Engineer: The target is a DUF3558 domain-containing protein from Nocardia, possibly just one domain of it: MPDDVITKIGFDPSTRKRGSDMIAEYSFLTCDFWNSNDETLQLDSGNISLDEDKQKYAGKFQSLSINGRDAIQVPQKTEADECAIDMRTKSGYFGVDIIVHTQGQLAGLKPCDHIVEAATALEPTIGKDN

The starting binder is a nanobody, numbered sequentially along its chain: QVQLVETGGGSVQAGDSLTLSCAASERLSRINVVGWYRQVPGKEREPVAALRIRRDITNYADSVEGRFTISRDNAKNTMYLRMSSLKPEDTAVYYCAADVYPSLEGGYDYWGQGTQVTVSS

Folding the sequences together gives this model.
């Protein structure tokens, strides 16, 4: 993931951390980034199709397009804490999550305010034919 | 600091069911991944199941798939491992583990002290 894209969407590339790959056969390929506003950007890539993702959230997701790519906004479990967009790929989906932790919440940050902007900036890194 | 406490272990017979609980000192929304591991004396700790909290995506070791189910109750800050069709080979100490935000590098950040499961023929 290019550092300049991470910086552009408001996160610190030097805080890059791989998520846990707990069961290798169905790996969660994740990268986490943090910023001084006490937010986490989580990027997910895996084998679970966007169609399976839609079935999981049937009737509760919002459809959208990111640079012409089919995507959904995942329903929030808590409105103050998190916001997520999942974009279709050939092998599954590419997920973009923003999580606002305690200090960010106290500072009035809203996780959905910039989620479309972040997904839009990240979409080109998926690859045109993916 | 996150504290994890496993309960629900015990002795059962082959074919029985048993549910393990893992109570967390943090709200589950601050937890990224919860895992269950098990360890037979003299062997390395092995993964059993994992739950990615935000997506409710589960993964299982081949040896338990179809028999074990990982789940959660956000109101109780508790994770569960429901074990069905238990076999003597499932005998082990079972550990709950958590990866939390913002996480430390590599693996799970916190581990419980374990609960014994013994399955007799």

Where does it sit?

Analyst: Its CDR2 loop faces a sheet carrying the target's acidic D44, D86 and D97. CDR3 reaches target K17 and H101, while the framework meets target M22 and I23. All structures and binding outcomes here are computed, not measured.

Engineer: First come R to S at position 30 in CDR1 and P to G at 102 in CDR3. The old residues graze target H101 and W34, respectively. Does this give the target a stronger partner?

Analyst: Yes, a stronger predicted partner, so both edits stay. S30 has no steady contact and G102 still grazes target W34. The pose shifts, and binder S29 hydrogen-bonds to target E79. A more flexible CDR3 may allow the shift.

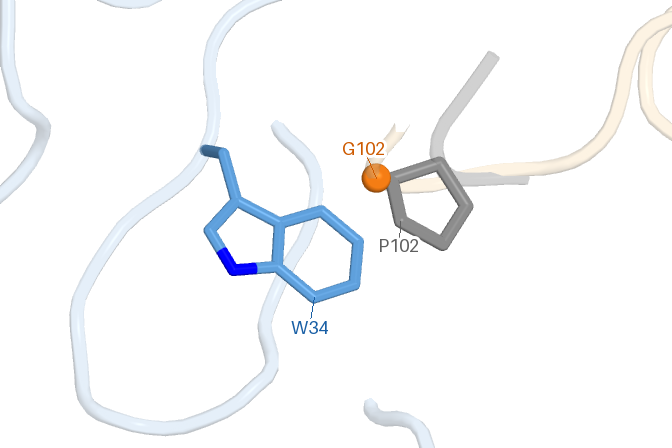
P to G at 102 beside target W34, with old side chains gray, new ones orange and target residues blue. Each close-up shows one of several predicted models, with close polar atoms joined by dashes; only those that persist from model to model count as bonds in the text.

Engineer: Would N to D at 32 and Y to A at 101 help or hurt? N32 hydrogen-bonds to target D32 and Q42; Y101 rests against target T40, I99 and H101.

Analyst: Hurt, badly, in the prediction: no reliable pose emerges. Facing one acid with another and removing a well-packed ring are both plausible causes.

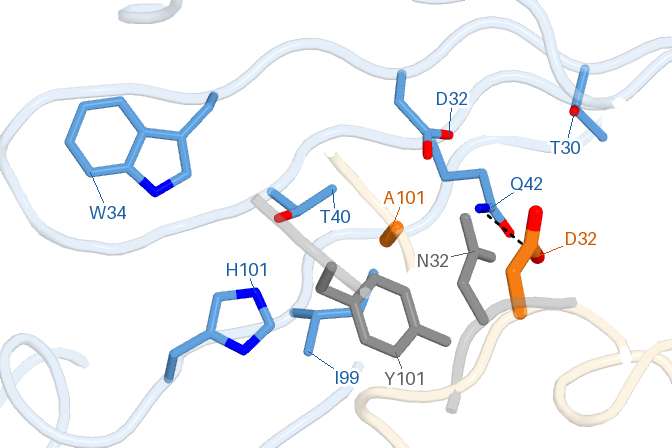
The edits at 101 and 32, with target D32, Q42, I99 and H101.

Engineer: Take N to T at 32, R to S at 55, D to E at 99 and L to S at 104. Besides N32's bonds, R55 pairs with target D44, D86 and D97, D99 with target K17, and L104 touches target T15. Would switching improve our hit?

Analyst: No, a large predicted setback, with no dependable pose. I suspect the loss of arginine's charge in that acidic cluster, though no edit is isolated.

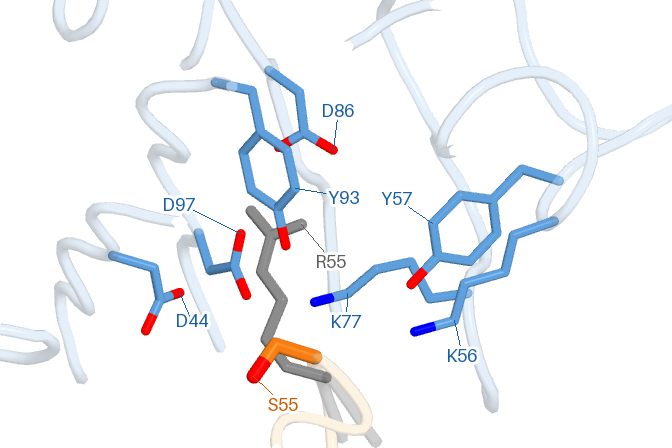
R to S at 55, overlaid on the earlier pose near target D44, D86 and D97.

Engineer: What is your verdict on R to Y at 52 and Y to Q at 108? R52 forms salt bridges with target D21 and D32; Y108 contacts target S20.

Analyst: Neither help nor hindrance, as modelled, so neither stays. In a shifted pose, Y52 lies against target F28 and T30, while Q108 loses steady contact. The new packing may offset the lost bonds.

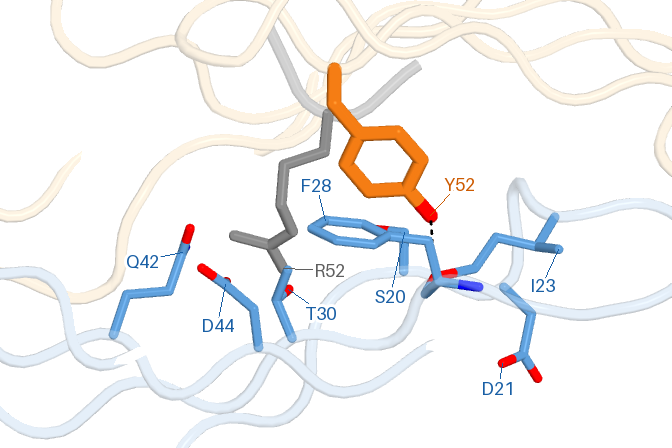
R to Y at 52, with target D21, F28 and T30.

Engineer: Consider N to F at 32, R to L at 52, I to L at 57 and L to I at 104. N32 and R52 both bond to target D32, I57 brushes target Y93, and L104 touches target T15. Does binding improve or worsen?

Analyst: It is predicted to worsen greatly, with no trustworthy pose. Hydrophobic replacements at 32 and 52 probably leave polar target groups without partners.

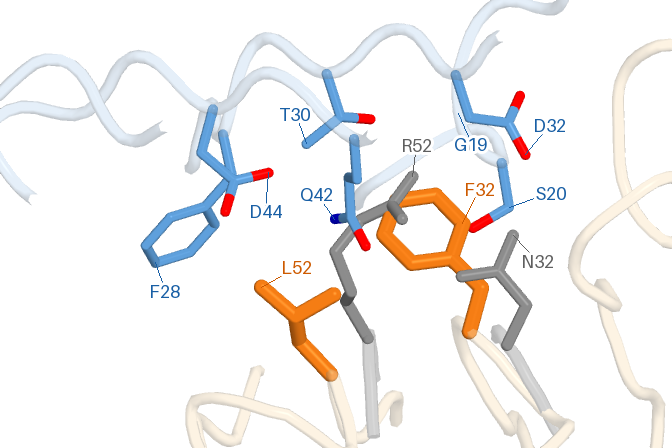
The edits at 52 and 32, with target T30, D32 and Q42.

Engineer: Next are D to G at 56, I to Y at 57, G to D at 106 and Y to F at 108. D56 and I57 only skim target K56 and Y93, G106 has no steady contact, and Y108 bonds to target S20's backbone. A stronger partner?

Analyst: Yes, stronger by prediction, and this becomes the best design so far. Y57 packs against target F28, T30 and D44 and hydrogen-bonds to target Y93, while F108 meets target I23. G56 makes no steady contact, and D106 sits near the like-charged target D21. Tyrosine's reach may explain the gain, but four edits share it.

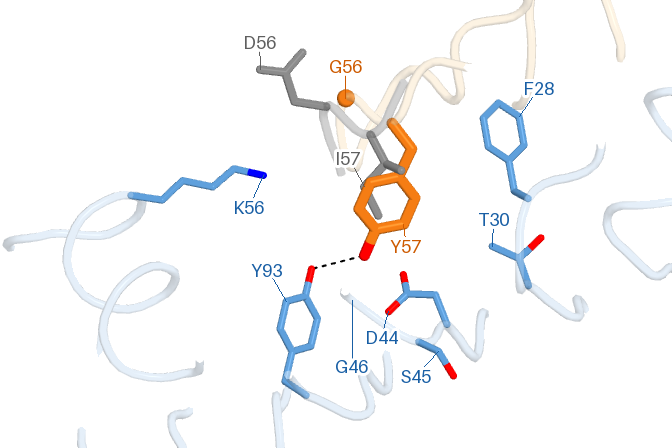
The edits at 57 and 56, with target F28, T30, K56 and Y93.

Engineer: Would T to P at 58, D to N at 99, G to L at 102 and F to L at 108 help or hurt? T58 and G102 graze target F28 and W34, D99 pairs with target K17, and F108 touches target I23.

Analyst: Neither, really, in the model, so we keep the previous design. L102 packs against target W34 and H101, and L108 against target M22. That may balance losses, including the salt bridge at 99.

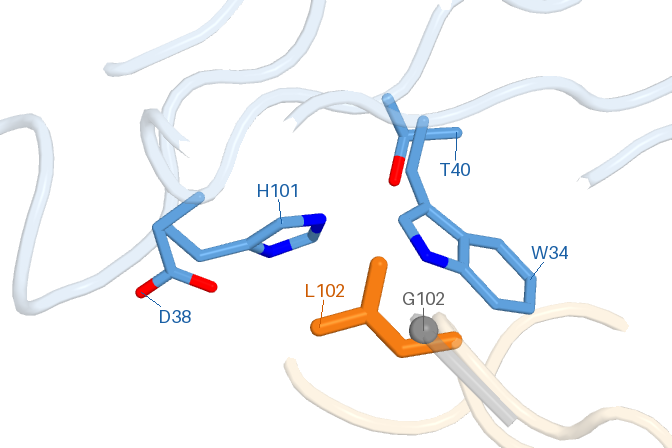
G to L at 102, with target W34 and H101.

Engineer: Try Y to L at 57, D to E at 99, L to F at 104 and F to Y at 108. Y57 bonds to target Y93; the others contact target K17, T15 and I23, respectively. An improvement?

Analyst: No, a predicted setback. L57 retains only target D44, and E99 keeps the salt bridge but approaches the acidic target D32. Either could outweigh F104's new contact with target W34 and Y108's with target S20.

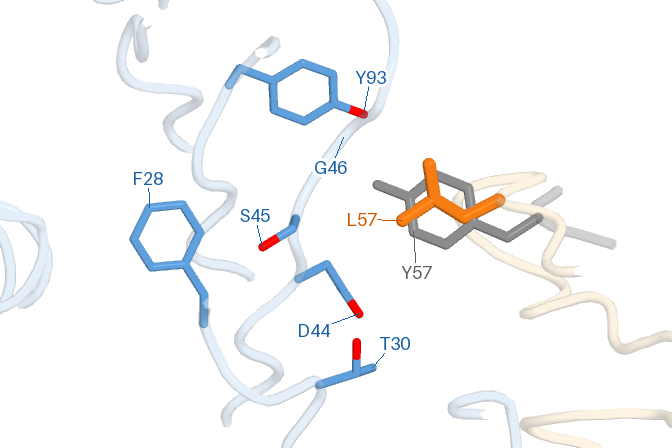
Y to L at 57, with target F28, D44 and Y93.

Engineer: Your verdict on N to M at 32, R to G at 55, Y to K at 57 and N to V at 59? The old residues bond to target Q42, the acidic cluster, Y93 and S27's backbone, respectively.

Analyst: A severe hindrance, computationally, with no credible pose. Stripping several polar contacts at once probably undoes the interface.

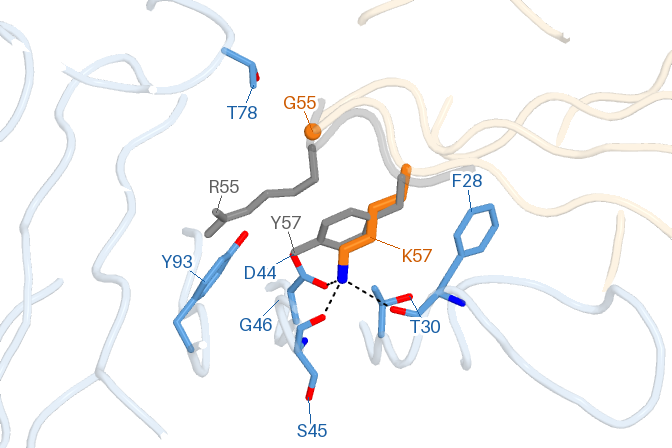
The edits at 55 and 57, with target F28, D44 and Y93.

Engineer: Do T to V at 58, D to N at 99, S to D at 103 and F to L at 108 improve or worsen binding? T58 brushes target F28, D99 pairs with target K17, S103 grazes it, and F108 touches target I23.

Analyst: They worsen predicted binding sharply, leaving no reliable pose. The edits at 99 and 108 appear in an earlier neutral variant, so suspicion falls on V58, D103 or the combination. The contacts don't explain it.

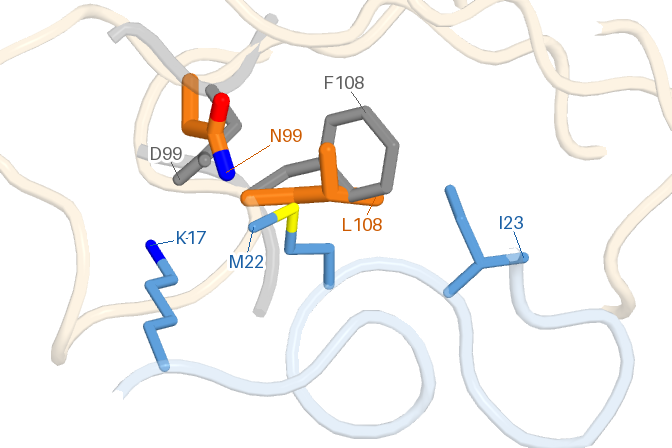
The edits at 99 and 108, overlaid on the earlier pose near target K17 and I23.

Engineer: Do Y to K at 101, L to Q at 104 and G to Q at 107 make a stronger partner? Y101 covers target T40, I99 and H101, L104 touches target T15, and G107 bonds backbone to backbone with target D21.

Analyst: No, a far weaker predicted one, without a dependable pose. Both variants that remove the ring at 101 lose the pose, suggesting its broad packing matters.

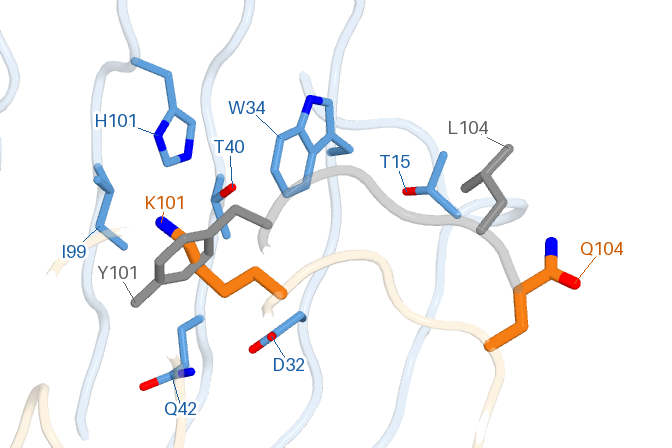
The edits at 101 and 104, with target T15, T40, I99 and H101.

Engineer: Would S to T at 29, R to L at 52, R to G at 54 and F to M at 108 help or hurt? S29 grazes target E79, R52 pairs with target D32, R54 with target D81 and E82, and F108 touches target I23.

Analyst: Hurt, and greatly, as predicted. The pose shifts, leaving the new residues with glancing contacts at most. Losing both arginines on this acidic face is the likely cost.

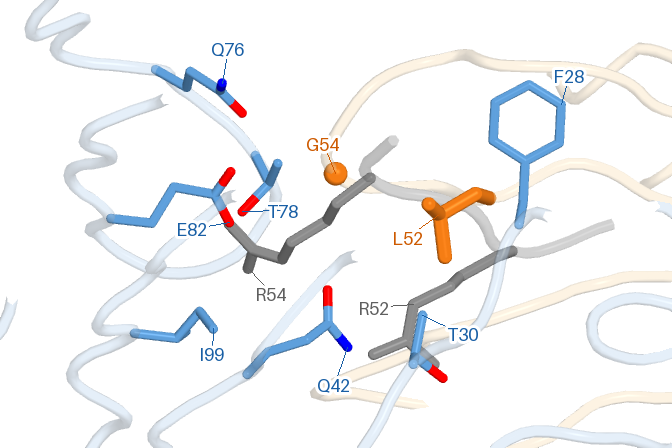
The edits at 52 and 54, with target F28, T30 and E82.

Engineer: Would R to G at 27 and G to S at 102 improve our hit? R27 forms a salt bridge with target E79, and G102 skims target W34.

Analyst: No, the model shows a setback. Neither new residue holds a contact, and CDR3 rearranges its bonds to target K17. The lost charge pair or reduced loop freedom could be responsible.

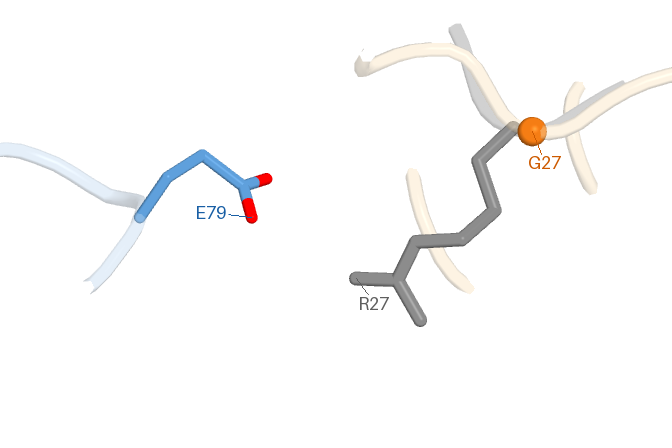
R to G at 27, with target E79.

Engineer: Your verdict on S to R at 30, V to A at 33 and E to G at 105? S30 has no steady contact, V33 packs against target M22 and F28, and E105's backbone bonds to target K17.

Analyst: A predicted help, making this the best design so far. In a shifted pose, the restored R30 pairs with target D38 and leans on target H101. A33 only grazes target S20, and G105 keeps the backbone bond. Arginine makes no such bridge in the starting design, so its value seems to depend on the pose.

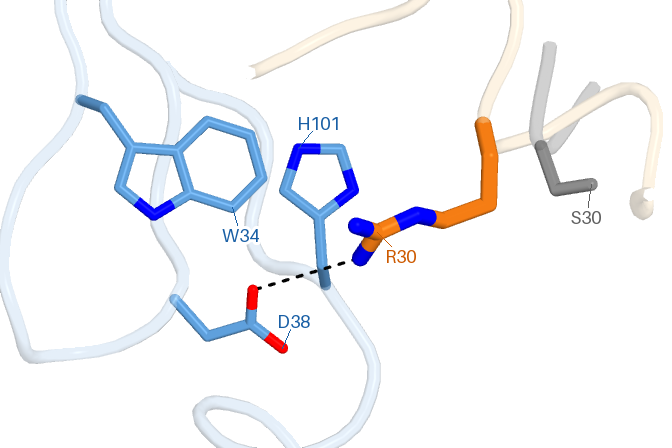
S to R at 30, with target W34, D38 and H101.

Engineer: Do S to I at 103, D to E at 106 and F to L at 108 improve or worsen binding? S103 bonds to target K17, D106 to target R18's backbone, and F108 lies against target S20 and M22.

Analyst: They worsen it in the prediction. L108 keeps its contacts, but E106 hardly reaches target R18, and binder G105 and G107 lose their bonds to target K17. This loop apparently needs a close fit.

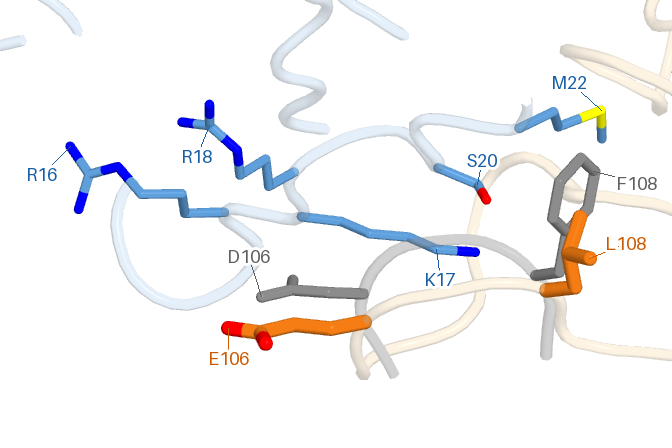
The edits at 108 and 106, with target R18, S20 and M22.

Engineer: Do R to S at 30, R to F at 54 and G to S at 107 give a stronger partner? R30 pairs with target D38, R54 with target D81 and E82, and G107's backbone bonds to target K17 and R18.

Analyst: No, a much weaker one, as modelled. The pose moves, and S30 and S107 hold no steady contact. F54 packs against target E82, A84 and D97, probably a poor trade for salt bridges.

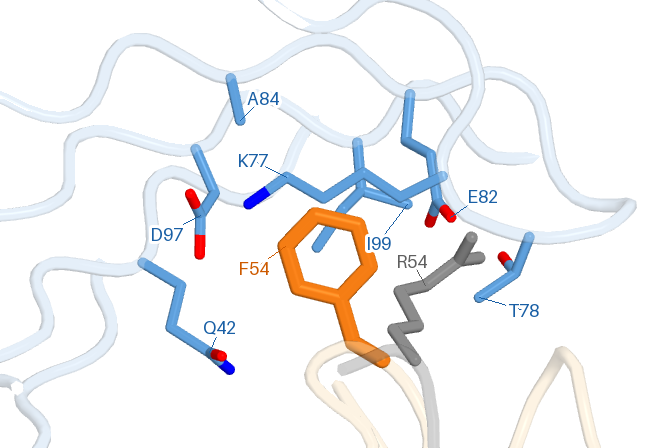
R to F at 54, with target E82, A84 and D97.

Engineer: Would S to R at 29 and D to N at 106 help or hurt? S29 brushes target H101; D106 packs against target R18 and bonds to its backbone.

Analyst: Hurt, by a large predicted margin. R29 only grazes target E79, N106 keeps the old contacts, and binder G105 loses its bond to target K17. Losing negative charge beside basic residues might matter, but these small contact changes hardly explain the drop.

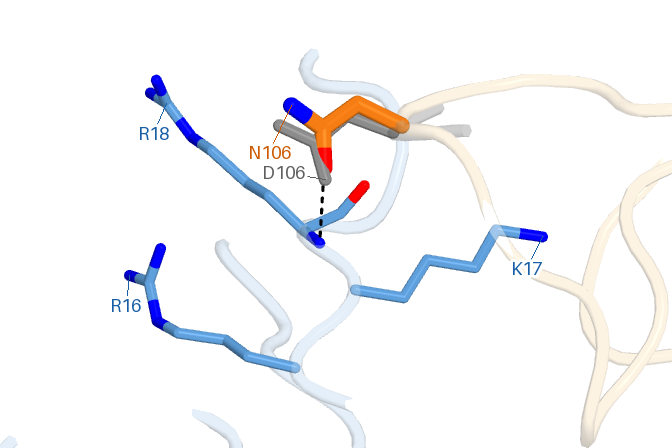
D to N at 106, with target R16, K17 and R18.

Engineer: Take A to Y at 50, R to N at 55, N to Y at 59 and V to D at 100. A50 touches target M22, R55 engages the acidic cluster, N59 contacts target I23 and Y26, and V100 skims target K17. An improvement?

Analyst: No, a major predicted setback, with no credible pose. Losing R55's charge is again suspect, though the added tyrosines could also crowd the interface.

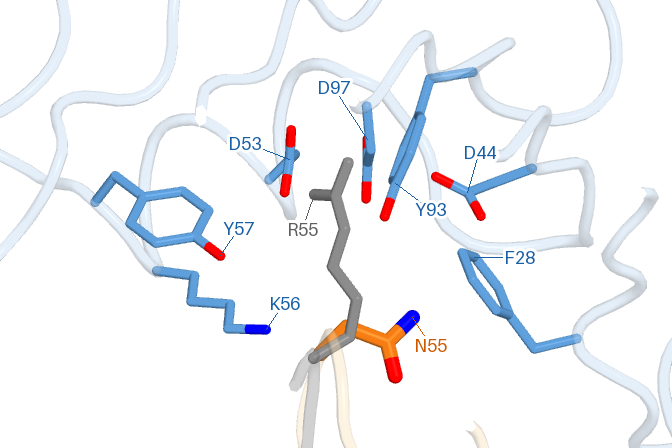
R to N at 55, overlaid on the earlier pose near target D44, Y93 and D97.

Engineer: Which design is best overall?

Analyst: The one that adds A33, G56, Y57, G102, G105, D106 and F108 to the starting design, with R30 restored. Its predicted binding is far better than the start's, and its interface is modelled with moderate confidence: QVQLVETGGGSVQAGDSLTLSCAASERLSRINAVGWYRQVPGKEREPVAALRIRRGYTNYADSVEGRFTISRDNAKNTMYLRMSSLKPEDTAVYYCAADVYGSLGDGFDYWGQGTQVTVSS

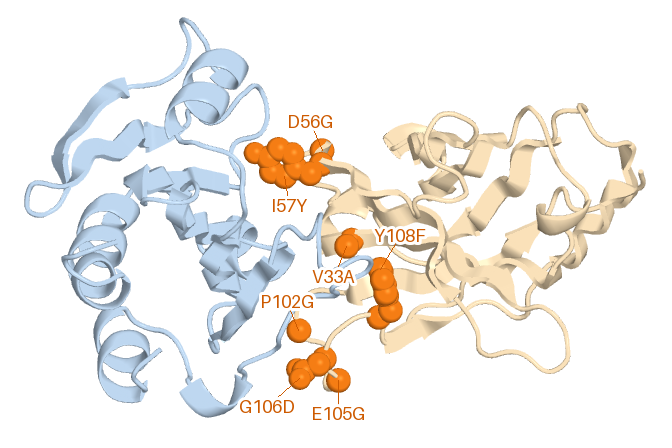
The final complex, with the target pale blue, the binder pale orange and side chains that differ from the start as orange spheres.

Engineer: What does this target want from a binder?

Analyst: The predictions favor arginines facing its acids: binder R55 at target D44, D86 and D97, R54 at target D81 and E82, and, in the final pose, R30 at target D38. They favor tyrosines at 57, against target F28 and Y93, and at 101, against target T40, I99 and H101. Asparagine suits 32, while arginine or possibly tyrosine suits 52.

Along target K17 and R18, they favor a close-fitting CDR3 with glycine at 105 and 107 and aspartate at 106, while binder F108 covers target M22. They disfavor removing the charges at 54 and 55, losing either tyrosine, or putting hydrophobic residues at 32 or leucine at 52. Every variant combines edits, so each of these preferences remains an inference.